Mutating a nanobody against acylphosphatase

The target is an acylphosphatase from the PVC group of bacteria, and the sequence shown may be one domain of the protein. The binder, a nanobody (VHH), is modelled at a site made of helical segments, strands and adjoining loops.

Target sequence: MNLTRQQVRVRYTGDVQGVGFRYTVRKLATPLGVTGGVENLLDGSVQMVAEATPDTLRLLLTQIHASRLGAHIADEQIAWGPAQGLAGFYYR

Starting nanobody: QLQLVESGGGLVQAGGSLRLSCTASGSTGLMGWFRQGPGKEREFVAYISRSGSSTYYADSVKGRFTISRDNAKNTLYLQMNSLKSEDTAVYYCAAKRLNLSGWWVWGKGTRVTVSS

Predicted structure:
Amino acid sequence: MNLTRQQVRVRYTGDVQGVGFRYTVRKLATPLGVTGGVENLLDGSVQMVAEATPDTLRLLLTQIHASRLGAHIADEQIAWGPAQGLAGFYYR
Amino acid sequence: QLQLVESGGGLVQAGGSLRLSCTASGSTGLMGWFRQGPGKEREFVAYISRSGSSTYYADSVKGRFTISRDNAKNTLYLQMNSLKSEDTAVYYCAAKRLNLSGWWVWGKGTRVTVSS
Repeated sequence: MNLTRQQVRVRYTGDVQGVGFRYTVRKLATPLGVTGGVENLLDGSVQMVAEATPDTLRLLLTQIHASRLGAHIADEQIAWGPAQGLAGFYYR
Repeated sequence: QLQLVESGGGLVQAGGSLRLSCTASGSTGLMGWFRQGPGKEREFVAYISRSGSSTYYADSVKGRFTISRDNAKNTLYLQMNSLKSEDTAVYYCAAKRLNLSGWWVWGKGTRVTVSS
């Protein structure tokens, strides 16, 4: 069991822009106390950077796939790393 | 067109193990396993990303099942341990086409029967 906050960076590919991805992720992340943000990238993908304990981050990742966004995701790439102290949950 | 062929199903006693395989005819994005028990709707079991960097499990199988893939062989695996009668189902391989959103492409399924 790891209670130390970590960072996860996820790039989602598929039909992910213009479908409410960023709004839905923020709505899922905020009640979990996850900090970071989500943004559209110029190549058509969506990138999330999220910080919390590993168990909380794994729950968020599962909830994204269980939400209506799951149908829009064709693939993803995830990388874990140390938390950087991000505050709030932005999207742009 | 993308085709998926499952294998490895069979009869096993409760507490036992099985390993399912699924070979895809081409490159895929996310791959996963779903299952359908008698008289039930198809339900999610596990997903894995193409790189293997992320895996997801239904709560009912977490800790007992392990999903993996070998992209050089276009093959998806499900290692099922500590099997229970509730795991009795037809198991379906599913895949997303690489770089395309949309519906899962499904295999024909392989039957797993767990006897007590």

Numbering is sequential along each chain and follows no antibody scheme. The site includes target L61, T62, H65 and G70 to H72 in helices, G14 and A74 to I78 in strands, and D15 and I73 in loops.

All structures and changes in binding here come from computation, with nothing measured. Every mutation is in the nanobody, and each step is compared with the baseline, the best design up to that point.

Step 1. Problem: Binder Y47 rests against target H65. What does Y47Q do? Solution: The calculation strongly favors it, and it enters the baseline. Q47 hydrogen-bonds to H65, while binder K96 loses its bond to the backbone of target A71. A flexible amide probably suits this histidine better than ring packing does.

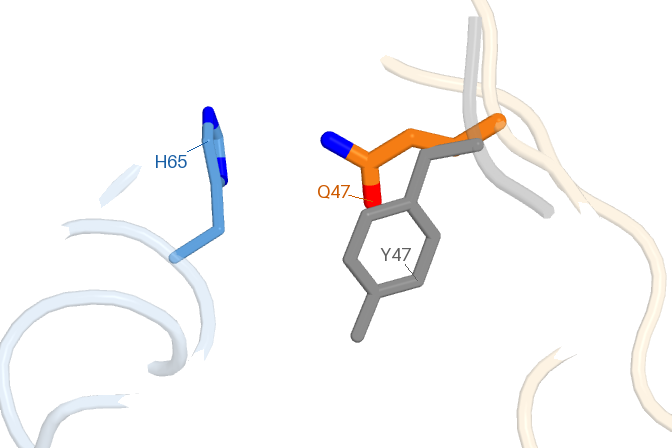
Y47Q beside target H65, with the old side chain gray, the new one orange and the target blue. In every panel, a dashed line is a polar contact in that particular model; the text goes by what most predictions agree on, which may be fewer bonds.

Step 2. Problem: Binder G29 grazes target A74 and D75, and binder G102 skims target G70 through A74. How does G29D+G102K fare? Solution: The pair is predicted to be very harmful and is dropped. D29 presses against the likewise negative D75, while K102 only brushes target D15, A71 and H72. Binder L98 gains packing on target G14 and A74, and binder K96 loses its packing on A74. Charge repulsion is a plausible cause, but neither mutation is isolated.

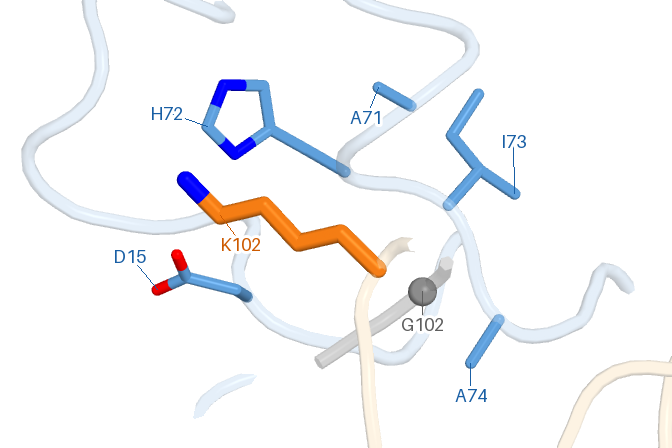
G102K with target D15, A71, H72, I73 and A74.

Step 3. Problem: Binder K96 hydrogen-bonds to the backbone of target G70 and I73 and lies against I73 and A74. What follows from K96W? Solution: It is expected to hurt greatly, so lysine stays. The variant cannot be placed reliably on the target. A rigid indole probably cannot replace an ammonium group that donates hydrogen bonds to backbone carbonyls.

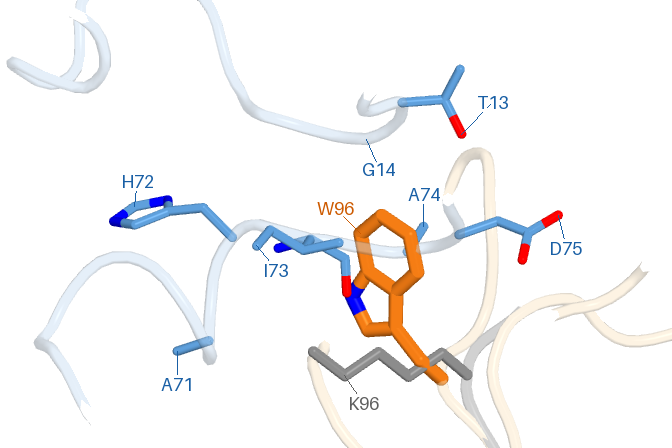
K96W laid onto the baseline pose, with target T13, G14 and A71 through D75.

Step 4. Problem: Binder S101 makes only faint contact with target D15. Does S101L help or hurt? Solution: It is predicted to be highly damaging and is discarded. No dependable binding geometry emerges, so contacts cannot explain the result. A bulky, nonpolar side chain may be ill suited to this polar neighbourhood.

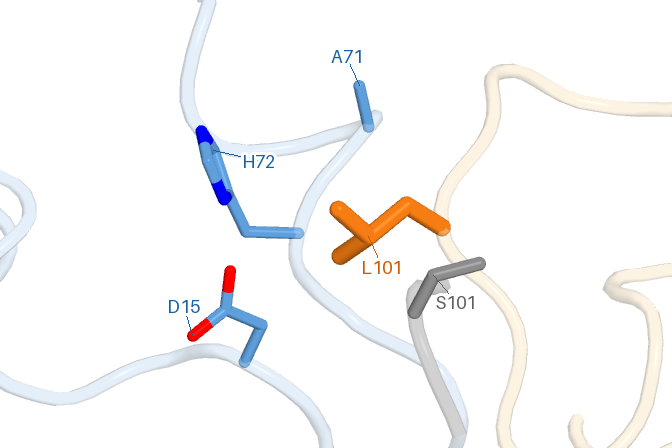
S101L with target D15, A71 and H72.

Step 5. Problem: Binder Y56 lies across target L61, T62, H65 and E76 and hydrogen-bonds to E76. What is the effect of Y56F? Solution: It is expected to reduce affinity, and tyrosine remains. F56 still packs against L61 and H65 but loses the hydrogen bond and the packing with T62 and E76. The hydroxyl, the only difference between the two residues, appears to anchor the ring to the acidic E76.

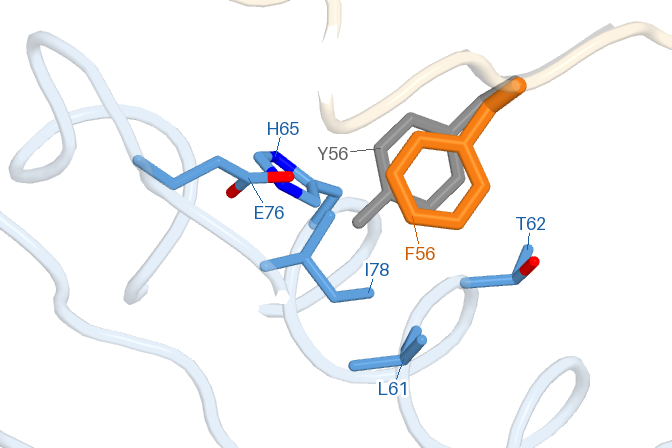
Y56F with target L61, T62, H65, E76 and I78.

Step 6. Problem: Binder L30 sits against target I73, A74 and D75, with a backbone-to-backbone hydrogen bond to A74, while binder L100 grazes target G14 and A74. How does L30I+L100G fare? Solution: The pair is predicted to be very helpful, and both mutations are carried forward. I30 keeps the backbone bond and packs against A74 and D75, and G100 lightly touches target G14, D15 and A74. These contacts do not explain the gain. Isoleucine may steady a strand-like backbone, or glycine may relax the loop, but neither can be credited alone.

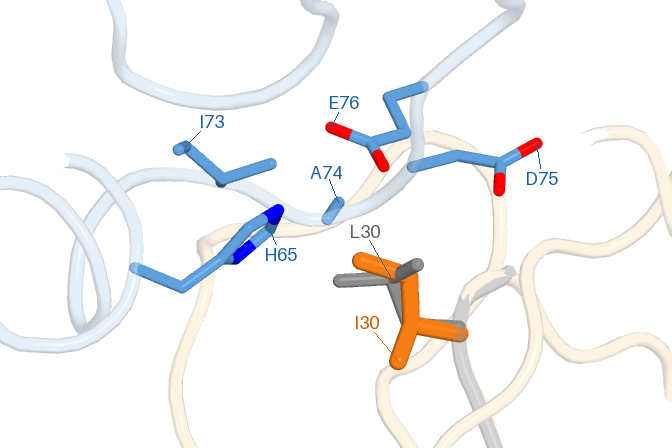
L30I with target H65 and I73 through E76.

Step 7. Problem: Binder S54 hydrogen-bonds to target E76 and nestles against E76 and I78. What does S54K do? Solution: The calculation strongly disfavors it, leaving the baseline unchanged. The model finds no trustworthy pose. Although lysine could in principle pair with glutamate, it is probably too long for a spot where a short hydroxyl already reaches.

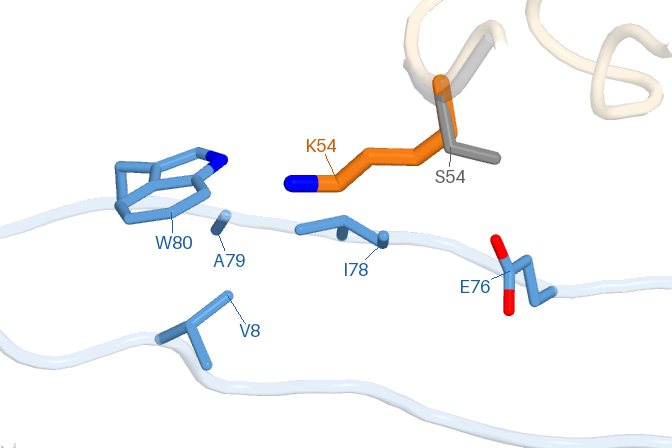
S54K laid onto the baseline pose, with target V8, E76, I78, A79 and W80.

Step 8. Problem: Binder W103 just brushes target A71. What follows from W103V? Solution: It is expected to enhance affinity and joins the baseline. V103 has the same marginal contact with A71, so the interface offers no clear explanation. A smaller side chain might let the binder loop settle more easily.

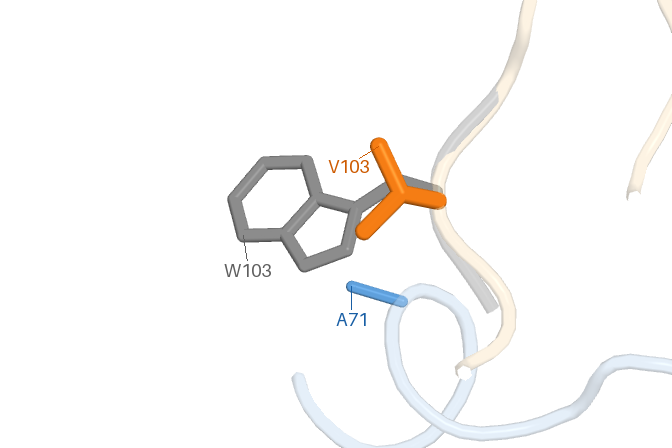
W103V beside target A71.

Step 9. Problem: Binder K96 bonds to the backbone of target G70 and I73 and leans on A74. What is the effect of K96D? Solution: A large reduction in affinity is expected, and the mutation is rejected. No reliable complex is modelled. Aspartate is short and negative, so it presumably can neither reach nor donate to the carbonyl oxygens that lysine engages.

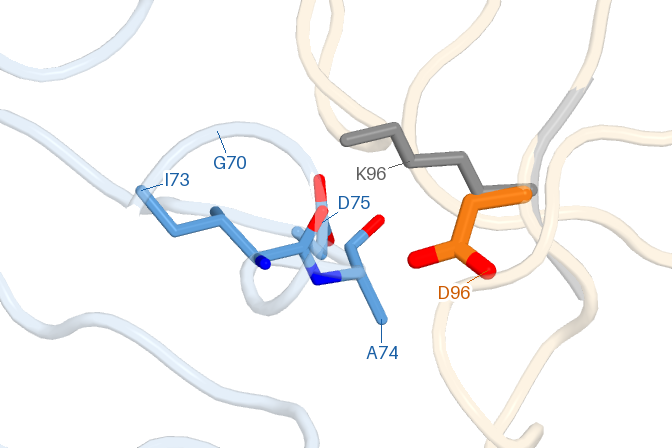
K96D laid onto the baseline pose, with target G70, I73, A74 and D75.

Step 10. Problem: Binder S101 now lightly touches target D15, A71, H72 and I73. How does S101N fare? Solution: It is predicted to be harmless but brings no clear gain, so serine stays. N101 remains in slight contact with D15, A71 and H72. Set beside leucine in step 4, this suggests that the position accepts modest polar residues, although the baselines differ.

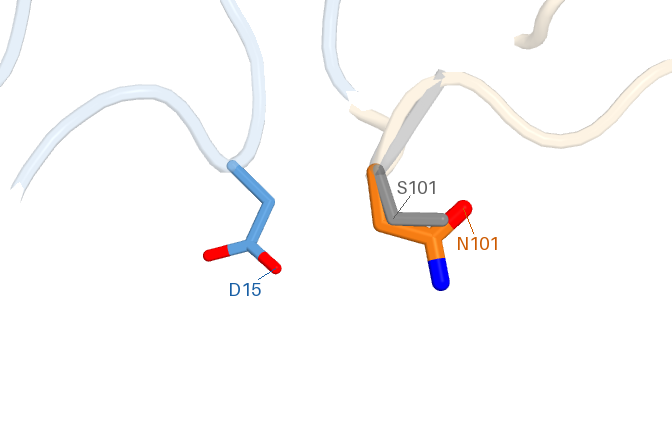
S101N beside target D15.

Step 11. Problem: Binder G102 skims the target from G70 through A74. Does G102S help or hurt? Solution: It is expected to hurt badly, and glycine is retained. S102 hydrogen-bonds to the backbone of target H72 and packs against H72 and A74, so the contacts alone do not explain the loss. The loop may need a conformation or a close approach that glycine allows.

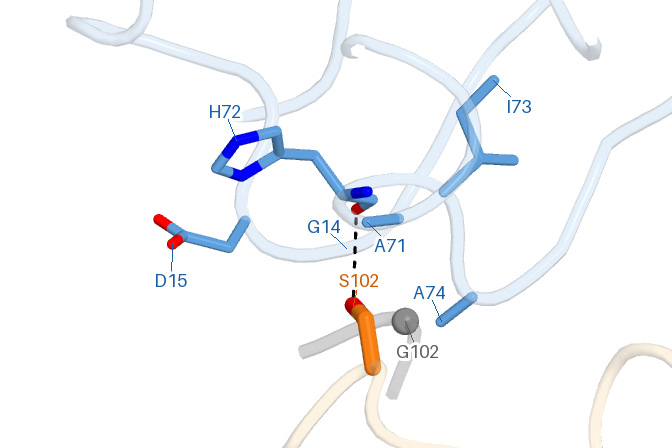
G102S with target G14, D15 and A71 through A74.

Step 12. Problem: Binder Y56 covers target L61, T62, H65 and E76, with its hydroxyl bonded to E76. What does Y56N do? Solution: This mutation is disfavored by the calculation and is not kept. N56 only grazes T62, although binder I30 gains packing against target E76. Asparagine is polar but seems too short to span the patch. With step 5, this suggests a need for a hydrogen-bond donor with tyrosine's reach.

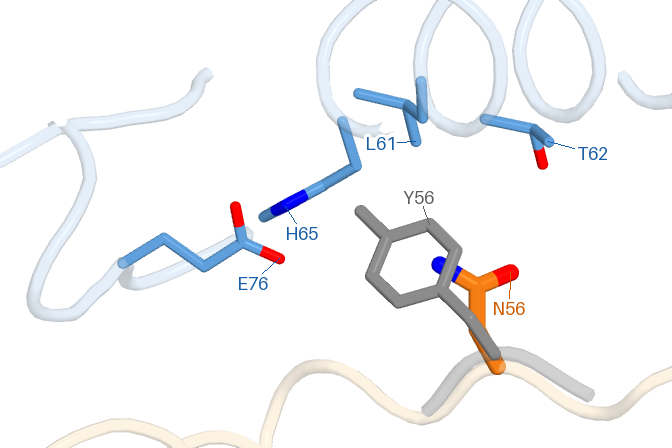
Y56N with target L61, T62, H65 and E76.

Step 13. Problem: Binder K96 rests on target A74 while bonding to the backbone of target G70 and I73. What follows from K96V? Solution: It is predicted to be severely damaging, and the baseline stands. The variant's placement is uncertain. Valine is compact and uncharged, which suggests that losing lysine's reach and hydrogen bonds is costly even without added bulk or reversed charge.

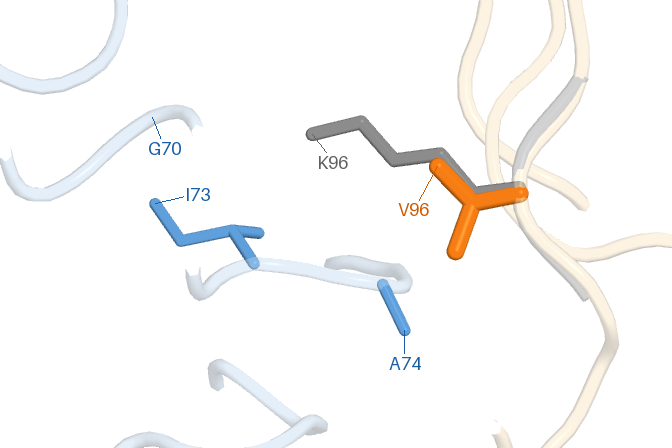
K96V laid onto the baseline pose, with target G70, I73 and A74.

Step 14. Problem: Binder I30 shares a backbone hydrogen bond with target A74 and packs against A74 and D75, while binder S51 now only brushes target E76 and Q77. How does I30R+S51D fare? Solution: The calculation strongly disfavors the pair, and neither is kept. R30 retains the backbone bond, lies against target H65 and E76, and forms a salt bridge with E76. D51 stays in faint contact with E76 and Q77, and binder Q47 loses its bond to H65. That loss, or an added negative charge near E76, may outweigh the salt bridge, but the two mutations cannot be separated.

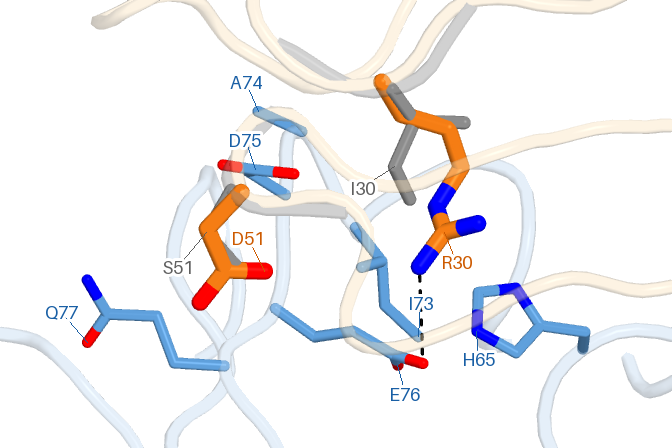
I30R+S51D with target H65 and I73 through Q77.

Step 15. Problem: Binder S49 sits against target E76. What is the effect of S49E? Solution: It is predicted to be very harmful, so serine remains. E49 still meets E76 but brings its negative charge close to target D75, and the nanobody shifts. Binder S53 loses its hydrogen bond and packing with target I78, and binder S54 its packing with E76. Repulsion from the acidic strand, perhaps with added bulk, likely displaces these neighbours.

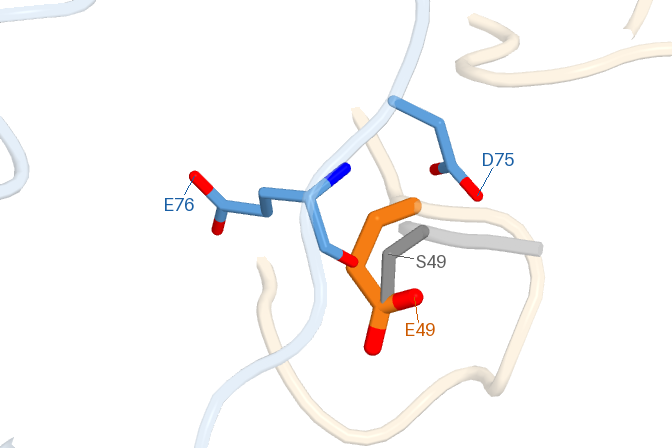
S49E with target D75 and E76.

Step 16. Problem: Binder G29 lightly touches target A74 and D75, and binder R50 hydrogen-bonds through its backbone to D75. What does G29A+R50L do? Solution: The pair is expected to hurt and is set aside. A29 packs against D75 and L50 keeps the backbone bond, but binder S53 no longer packs against target I78. Crowding at position 29 or the loss of positive charge near the acidic strand could be responsible.

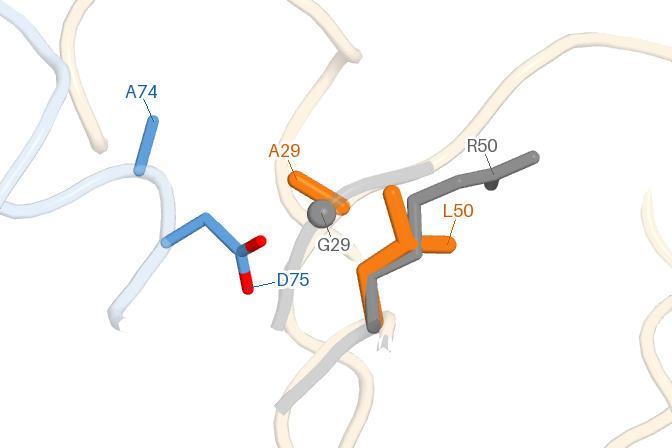
G29A+R50L with target A74 and D75.

Step 17. Problem: Binder K96 still bonds to the backbone of target G70 and I73 and contacts A74. How does K96W fare now that the baseline carries I30, G100 and V103? Solution: As in step 3, it is strongly disfavored by the calculation and is dropped. Again no credible pose appears, suggesting that smaller loop neighbours do not relieve the need for lysine.

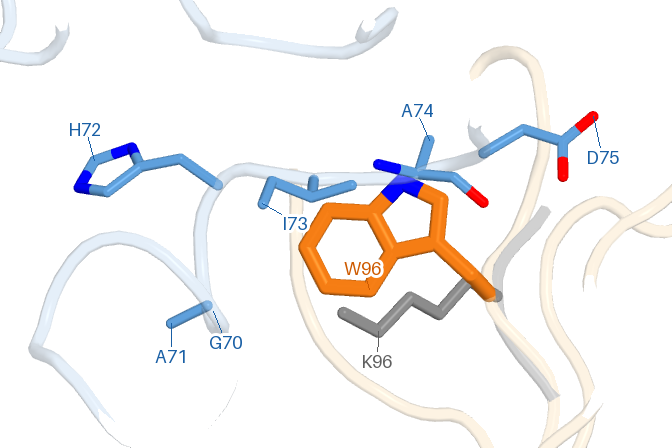
K96W laid onto the baseline pose, with target G70 through D75.

The best design of the series carries L30I+Y47Q+L100G+W103V. The calculation favors it over the starting nanobody by a large margin, and its interface is modelled with confidence.

Final nanobody: QLQLVESGGGLVQAGGSLRLSCTASGSTGIMGWFRQGPGKEREFVAQISRSGSSTYYADSVKGRFTISRDNAKNTLYLQMNSLKSEDTAVYYCAAKRLNGSGVWVWGKGTRVTVSS

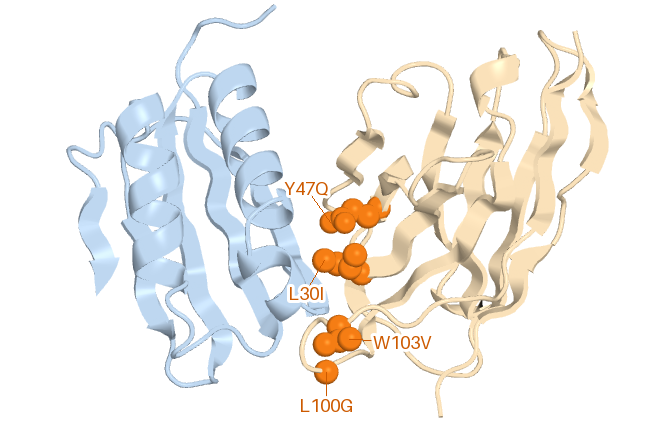
The whole final complex, with the target pale blue, the binder pale orange and the side chains that differ from the start as orange spheres.

The predictions favor a binder that follows the target strand from A74 to I78 with backbone hydrogen bonds and small polar side chains. Binder I30 and R50 bond through their backbones to target A74 and D75, respectively, while binder S49 and S54 meet target E76 and binder S53 meets target I78. On the helical side, they favor glutamine at binder position 47 to bond with target H65, tyrosine at 56 to span the helix and reach target E76, and lysine at 96 to engage the backbone of target G70 and I73.

In the binder loop beyond K96, the predictions favor serine or asparagine at 101, glycine at 102 and valine over tryptophan at 103. Glycine at 100 is supported only together with isoleucine at 30. They argue against acidic residues near target D75 and E76, long side chains at binder positions 49 and 54, leucine at 101, and giving up the hydrogen bonds of binder Y56 or K96.